# Mutating a minibinder against the protease Prp

The target is the ribosomal processing cysteine protease Prp from Eubacteriales.

Target sequence: MIQAIFFKNNENIIGFEIKNHGRDIVCSAVSILSLNTVNSLEAFTDAKYSVDYDTNGGFLKCIINKNSLCEKAILLLSSLELGLKGIEIEYPKDISLKYKEV

Starting binder, the first reference: GEKRKRYTLGKGSKRGRELLLLEAIPTARRSKDSPEAYILPLRFLILNDRVMAENTDDEENRREALEIARRAERELRRFERRYRQ

Structure prediction before any mutation:
């Protein structure tokens, strides 16, 4: 089962973590949405962000640096949450969303 | 244990994004159910970074995006060769 954690500061999503594995179709969908989000942060915002990952796969974490938070970056992360929530509804045995205040 | 790596990216940082994106795709390499499911994120990255290159006025950002696309193409060819054997 894929575990997705969204990190919140007050009302804002400021980061995410995706770990473990699911079925190929769900892994592909989650990978595309998360990679598009990282590319969108780079292409459309001036945010600085940290990324952690395992070279063997199965772990990706992205956190916006608090000094560079902006409305565009928060919107892109909220868009990722919307997409992953839709996947969880359709594939509840393959992915689970959780939230953590930071 | 697993090799965990961390990078700071975005405004004012050096161009480490290409290493991250190419290495983050390996999550698809662990699935053995369908080769196309492993390849789809690579095809996406190729196209997505080419679009990024077309939409930037910054020559260094254009060059970085094209390099990411080129490296993703090499990884795609490596995956395709492995599944033809």
């Amino acid at each position: 089962m894929i575990q997705a954690i969204f990190f919140k500061n007050n009302e804002n999503i400021i980061g995410f973590e995706i770990k473990n594995h699911g079925r190929d179709i769900v892994c592909s969908a989650v990978s595309i949405l998360s990679l598009n989000t990282v590319n969108s942060l780079e292409a459309f915002t001036d945010a600085k962000y940290s990324v952690d990952y395992d070279t063997n796969g199965g772990f990706l974490k992205c956190i916006i640096n608090k000094n560079s938070l902006c409305e565009k970056a928060i919107l892109l992360l909220s868009s990722l949450e919307l997409g992953l929530k839709g996947i969880e509804i359709e594939y509840p045995k393959d992915i689970s969303l959780k939230y953590k205040e930071v | 244990g697993e090799k965990r790596k961390r990078y700071t990216l975005g405004k004012g940082s050096k161009r480490g994004r290409e290493l991250l994106l190419l290495e983050a795709i390996p999550t698809a390499r662990r699935s053995k159910d369908s080769p196309e499911a492993y390849i789809l994120p690579l095809r996406f990255l190729i196209l997505n970074d080419r679009v990024m290159a077309e939409n930037t006025d910054d020559e260094e950002n254009r060059r970085e995006a094209l390099e990411i696309a080129r490296r993703a193409e090499r990884e795609l060819r490596r995956f395709e060769r492995r599944y033809r054997q």

All structures and binding outcomes here are computed predictions, and none comes from an assay.

## Design 1: p.Arg30Asn, p.Phe44Ala, p.Glu59Pro

What does one mutation in each binder helix do?

Prediction: The design is inferior by the score, and no reliable complex emerges. In the reference, binder Arg30 hydrogen-bonds to target Asn56, and binder Phe44 rests on target Ile32 and Asn36. Alanine removes that ring, while proline could disturb the third helix, where Glu59 has no lasting target contact. Any of the three could be responsible.

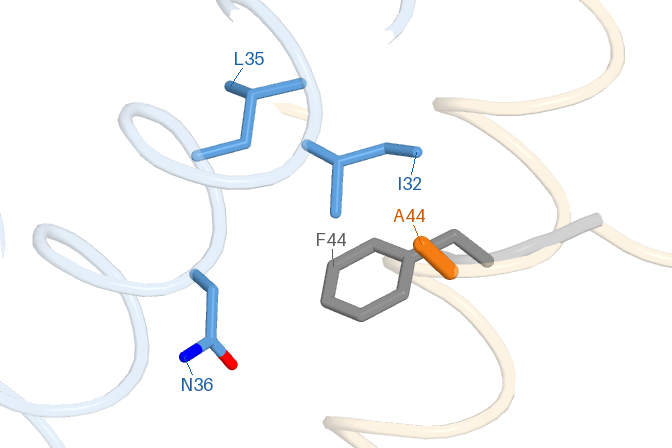
p.Phe44Ala beside target Ile32, Leu35 and Asn36, with the old side chain gray, the new one orange and target residues blue. Here and below, any dashes link polar atoms that lie close in one sampled model; the text follows the consensus of the predictions, so the two can differ.

## Design 2: p.Phe44Gln, p.Asp49Phe

What if the binder's second helix loses one aromatic ring and gains another?

Prediction: The predicted effect is negative, and the binder's placement becomes uncertain. Polar glutamine probably covers target Ile32 less well, and phenylalanine cannot reproduce the hydrogen bond from binder Asp49 to target Asn39.

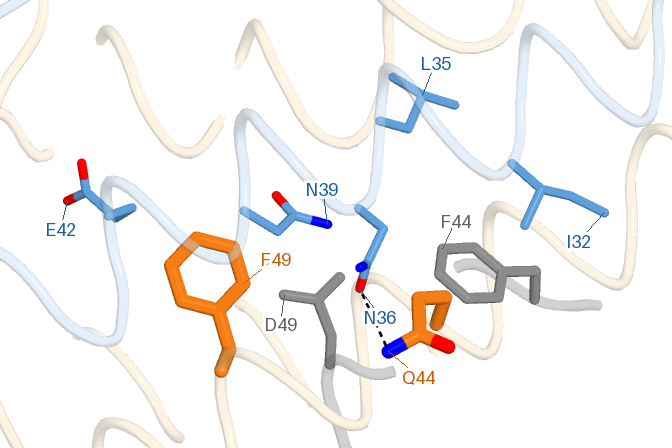
p.Phe44Gln and p.Asp49Phe with target Ile32, Asn36 and Asn39.

## Design 3: p.Leu21Met, p.Phe44Leu

How do two helix mutations fare when both stay hydrophobic?

Prediction: They come out behind, again without a dependable pose. Binder Leu21 lies against target Val38 in the reference. Every design so far replaces binder Phe44, hinting that its broad ring suits target Ile32, though none changes it alone.

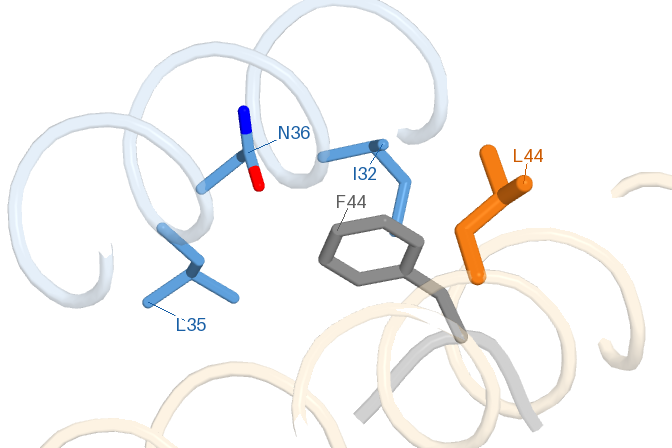
p.Phe44Leu with target Ile32, Leu35 and Asn36.

## Design 4: p.Tyr38Ala

What follows from trimming a second-helix tyrosine that has no stable target contact?

Prediction: The design comes out ahead and becomes the reference. Binder Ala38 sits against target Asp24, and binder Leu19 and Leu20 gain contacts, although binder Arg4 loses its salt bridge to target Asp54. The smaller side chain may let the helices settle better.

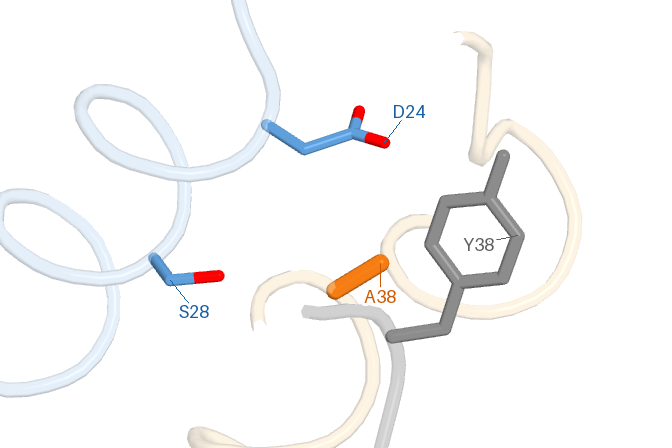
p.Tyr38Ala with target Asp24 and Ser28.

## Design 5: p.Leu9Glu

What does a charge do in the loop after the binder's strand?

Prediction: The effect is negative, with no trustworthy pose. Binder Leu9 pairs its backbone with target Tyr49 and leans on target Tyr49 and Val51. A carboxylate is probably costly to remove from water beside these largely nonpolar side chains.

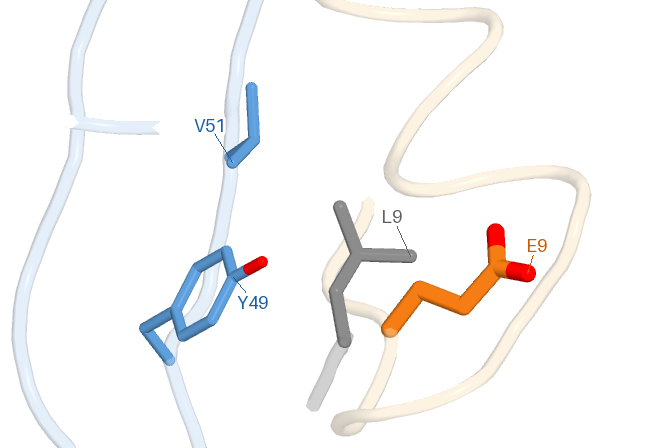
p.Leu9Glu, overlaid on the reference pose, with target Tyr49 and Val51.

## Design 6: p.Glu2Ala, p.Gly16Thr, p.Thr27Glu

What happens with a smaller residue near the binder's N-terminus and two larger ones in its first helix?

Prediction: This design is superior by the score, and all three mutations are kept. Binder Thr27 only grazes target Ser31, whereas Glu27 hydrogen-bonds to target His21 and the Gly58 backbone, donors that suit a carboxylate. Previously unengaged positions join in: binder Thr16 hydrogen-bonds to target Tyr49, and binder Ala2 touches target Asp54 and Asn56. The credit cannot be divided.

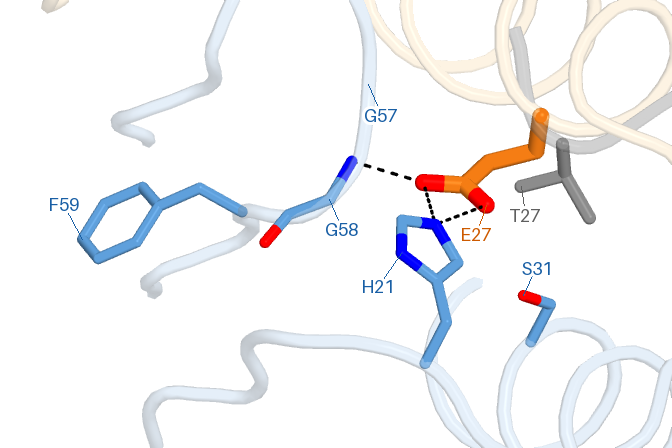
p.Thr27Glu with target His21, Ser31, Gly57 and Gly58.

## Design 7: p.Arg4Glu, p.Arg6Tyr, p.Tyr7Lys

How does the binder's strand respond to rearranged charges?

Prediction: The design falls far behind and cannot be placed reliably. In the reference, binder Arg4 and Arg6 form salt bridges with target Asp54 and Asp52, and binder Tyr7 lies on target Tyr53. The mutations remove both arginines and put an acid opposite an acidic strand, a likely mismatch.

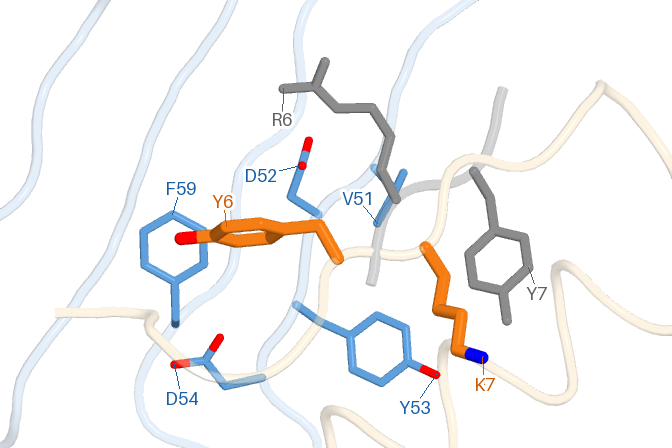
p.Arg6Tyr and p.Tyr7Lys, overlaid on the reference pose, with target Val51, Asp52 and Tyr53.

## Design 8: p.Lys32Val, p.Asp33Thr

What if two charged residues between the binder's first and second helices turn neutral?

Prediction: The effect is strongly negative. Both original residues hydrogen-bond through their backbones to target Asp24, and neither replacement keeps a lasting contact. Beta-branched side chains may reshape the loop, outweighing any relief of repulsion between binder Asp33 and target Asp24.

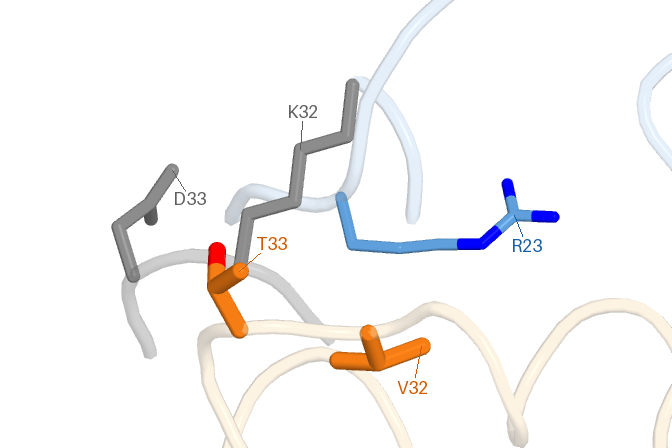
p.Lys32Val and p.Asp33Thr with target Arg23, the old binder overlaid on the new pose.

## Design 9: p.Leu9Ser, p.Glu27Phe

What comes of pairing a loop serine with a first-helix phenylalanine?

Prediction: The pair is inferior by the score. Binder Ser9 keeps the backbone pairing with target Tyr49 and adds a hydrogen bond to that backbone, but leaves target Val51. Binder Phe27 meets target Asp24, Cys27 and Ser28, giving up glutamate's hydrogen bonds to target His21 and Gly58, which may be the costlier change.

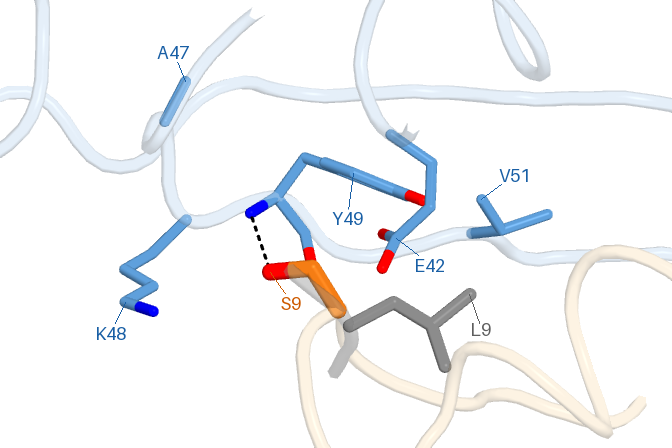
p.Leu9Ser with target Lys48, Tyr49 and Val51.

## Design 10: p.Arg6Gln, p.Gly10Val

What do a neutral strand residue and a bulkier loop residue bring?

Prediction: They come out far behind. Binder Gln6 still touches target Asp52 but cannot form the salt bridge, and binder Val10, like glycine, only skims the target. Binder Lys3 also loses its hydrogen bonds to target Thr55, so lost charge or a stiffer loop may be unsettling the strand.

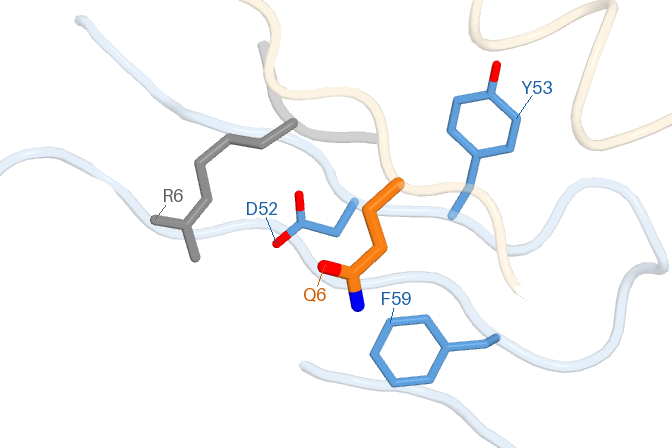
p.Arg6Gln with target Asp52, Tyr53 and Phe59, the old binder overlaid on the new pose.

## Design 11: p.Ser34Asp, p.Asn48Gln

How do an extra loop acid and a longer second-helix amide fare?

Prediction: The effect is positive, giving a new reference. Binder Asn48 hardly reaches target Asn36 and Asn39, while Gln48, one methylene longer, hydrogen-bonds to both. Binder Asp34 retains serine's backbone bond to target Asp24. The added reach is a plausible cause, though it is not tested alone.

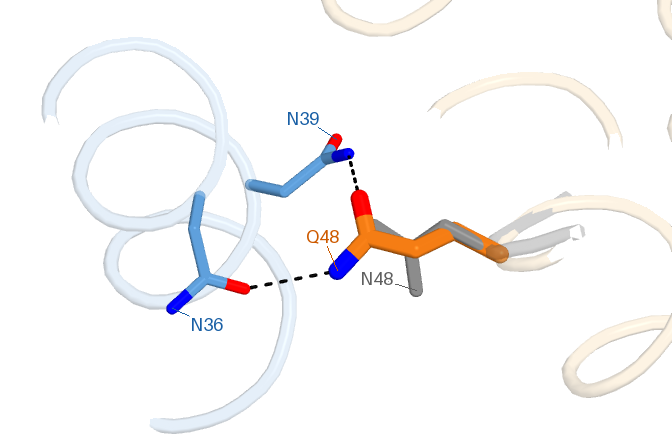
p.Asn48Gln with target Asn36 and Asn39.

## Design 12: p.Arg4Glu, p.Lys5Leu

What if two basic strand residues become an acid and a hydrophobe?

Prediction: By the score, the result is far inferior. Binder Arg4 bridges to target Asp54 and binder Lys5 pairs backbones with target Tyr53, but neither replacement stays in contact. Neighboring contacts go too, suggesting that repulsion from target Asp54 helps peel the strand away.

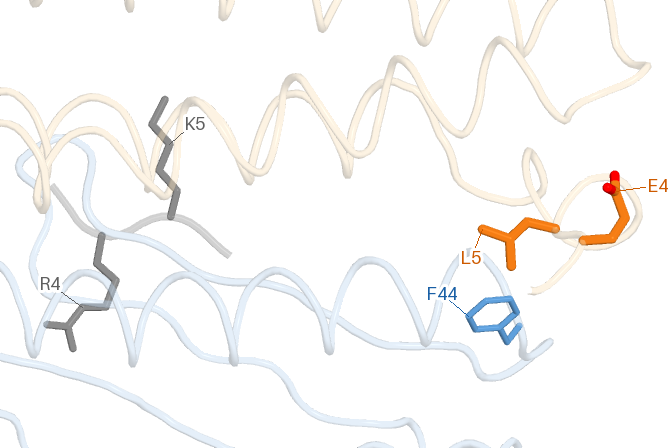
p.Arg4Glu and p.Lys5Leu with the target's Phe44, the old binder overlaid on the new pose.

## Design 13: p.Leu9Ser, p.Arg30His

How does the loop serine do alongside a first-helix histidine?

Prediction: This pair comes out ahead and is carried forward. Binder Ser9 again trades contact with target Val51 for an extra bond to the target Tyr49 backbone. Binder position 30 moves from touching target His21 to hydrogen-bonding with the target Asn56 backbone. Leucine is evidently dispensable at position 9, but serine's own contribution remains unknown.

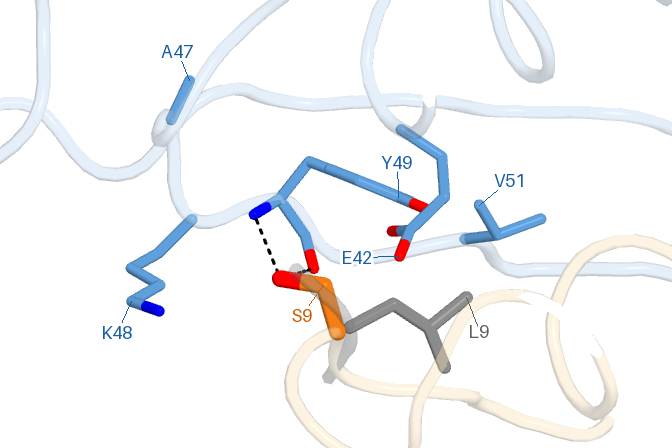
p.Leu9Ser with target Glu42, Tyr49 and Val51.

## Design 14: p.Tyr7His, p.Ser31Arg

What results from a smaller ring on the strand and a long cation after the first helix?

Prediction: The effect is large and negative. Binder His7 keeps the backbone bond to target Val51 but loses tyrosine's packing against target Tyr49 and Val51. Binder Arg31 merely brushes target Asp24, to which serine hydrogen-bonds. An opposite charge does not guarantee a salt bridge.

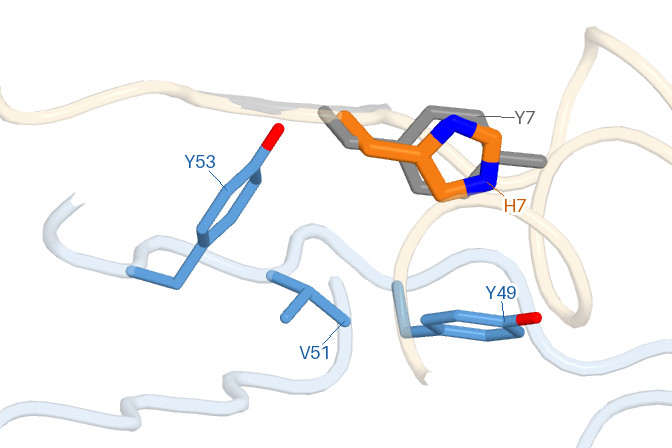
p.Tyr7His with target Tyr49, Val51 and Tyr53.

## Design 15: p.Glu23Ile, p.Met52Arg

What if the first helix sheds a charge and the second gains one?

Prediction: The design is superior by the score and takes over as the reference. Binder Glu23 touches target Leu35 and hydrogen-bonds to the target Gly58 backbone. Ile23 gives up that bond and nestles against target Leu35 and Tyr53, which likely prefer a nonpolar partner. Binder position 52 holds no lasting target contact before or after, though an indirect contribution is possible.

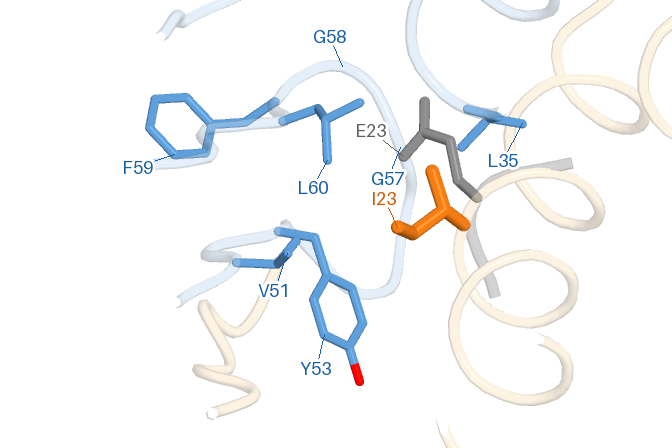
p.Glu23Ile with target Leu35, Tyr53 and Gly58.

## Design 16: p.Tyr7His, p.Ser31Arg

How does this pair behave on the updated reference?

Prediction: It comes out far behind again. Binder His7 loses the ring contact with target Tyr49. Binder Arg31 now touches target Asp24 and Cys27 and hydrogen-bonds to target Ser31, but serine's bond to target Asp24 is gone, as is the packing of binder Glu27 against target His21.

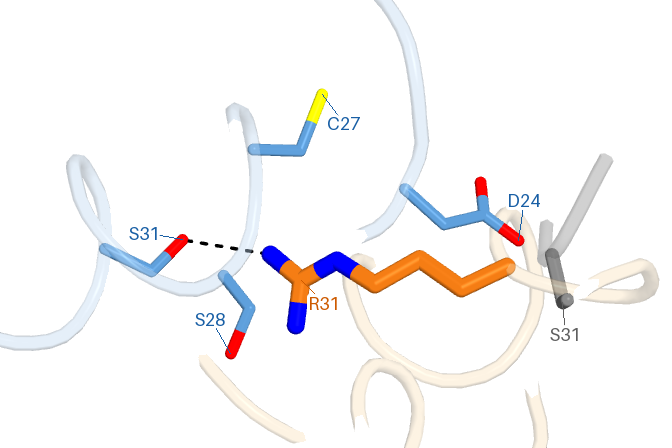
Binder p.Ser31Arg with target Asp24, Cys27, Ser28 and Ser31.

## Design 17: p.Tyr7His, p.Thr8Glu, p.Ser31Arg

What changes when a strand glutamate joins those two mutations?

Prediction: The design is likewise far inferior to the reference by the score. Binder Glu8, like threonine, only grazes target Tyr49 and Ser50. Binder Arg31 adds a bond to the target Cys27 backbone, while binder His7 still lacks tyrosine's packing. New contacts need not repay lost ones.

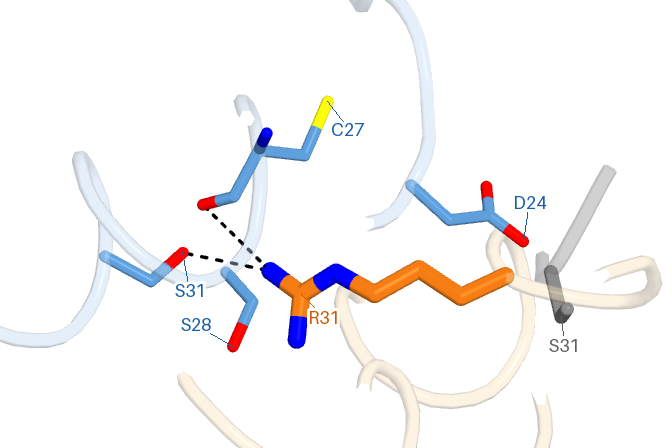
Binder p.Ser31Arg beside target Asp24, Cys27, Ser28 and Ser31.

## Design 18: p.Arg6Met, p.Ser9Gln

What do methionine in the strand and glutamine just beyond it do?

Prediction: Their effect is strongly negative. Binder Met6 loses the salt bridge to target Asp52 and pairs backbones with target Val51, while binder Gln9 lets go of target Tyr49. Binder Ala2 replaces Lys3 opposite target Thr55, suggesting that the strand slips by one residue.

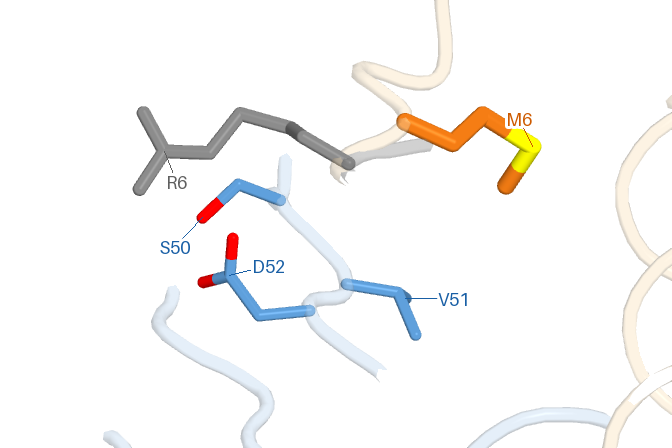
p.Arg6Met with target Ser50, Val51 and Asp52.

## Design 19: p.Asp34Glu, p.Ala38Gly

What happens when a loop acid lengthens and a nearby helix residue shrinks?

Prediction: The design lands far behind. Binder Glu34 keeps the backbone bond to target Asp24 and adds a bond to the target Ile25 backbone, but binder Gly38 scarcely reaches target Asp24, and binder Glu27 loses target His21. Glycine may loosen the helix, or glutamate may displace the loop.

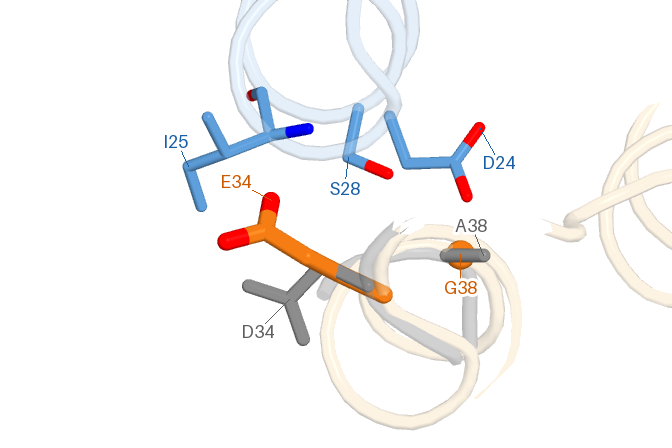
p.Asp34Glu and p.Ala38Gly with target Asp24, Ile25 and Ser28.

## The resulting binder

Design 15 is the best overall, far ahead of the start in the prediction and with a confidently modelled interface. It carries p.Glu2Ala, p.Leu9Ser, p.Gly16Thr, p.Glu23Ile, p.Thr27Glu, p.Arg30His, p.Ser34Asp, p.Tyr38Ala, p.Asn48Gln and p.Met52Arg.

Final sequence: GAKRKRYTSGKGSKRTRELLLLIAIPEARHSKDDPEAAILPLRFLILQDRVRAENTDDEENRREALEIARRAERELRRFERRYRQ

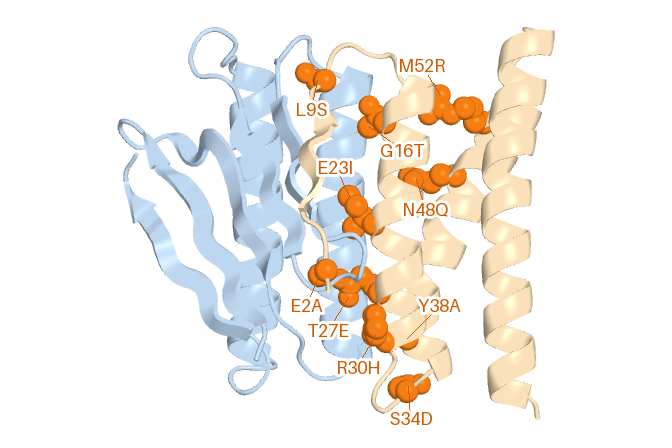
The whole final complex, with the target pale blue, the binder pale orange and side chains that differ from the start as orange spheres.

## What this target wants from a binder

The predictions favor a binder strand paired along target residues 49 to 55, with arginines at binder positions 4 and 6 facing target Asp54 and Asp52, tyrosine at 7, and serine or leucine at 9. On the helices, they favor hydrophobic binder Leu19, Leu20, Ile23 and Phe44 over the patch of target Ile32, Leu35, Val38, Val51 and Tyr53.

Around that patch they favor polar groups of suitable reach: binder Thr16 for target Tyr49, Glu27 for target His21 and Gly58, His30 for target Asn56, and Gln48 for target Asn36. Target Asp24 is best met by binder Ser31, the backbone of binder residues 32 to 34, and alanine rather than tyrosine at 38.

The predictions disfavor glutamate at binder position 9, along with designs that remove the strand arginines, replace Tyr7 or Phe44, put arginine or beta-branched residues into loop positions 31 to 33, or carry glycine at 38. Only p.Tyr38Ala and p.Leu9Glu are tested alone, so the other preferences are inferred from combined mutations and modelled contacts.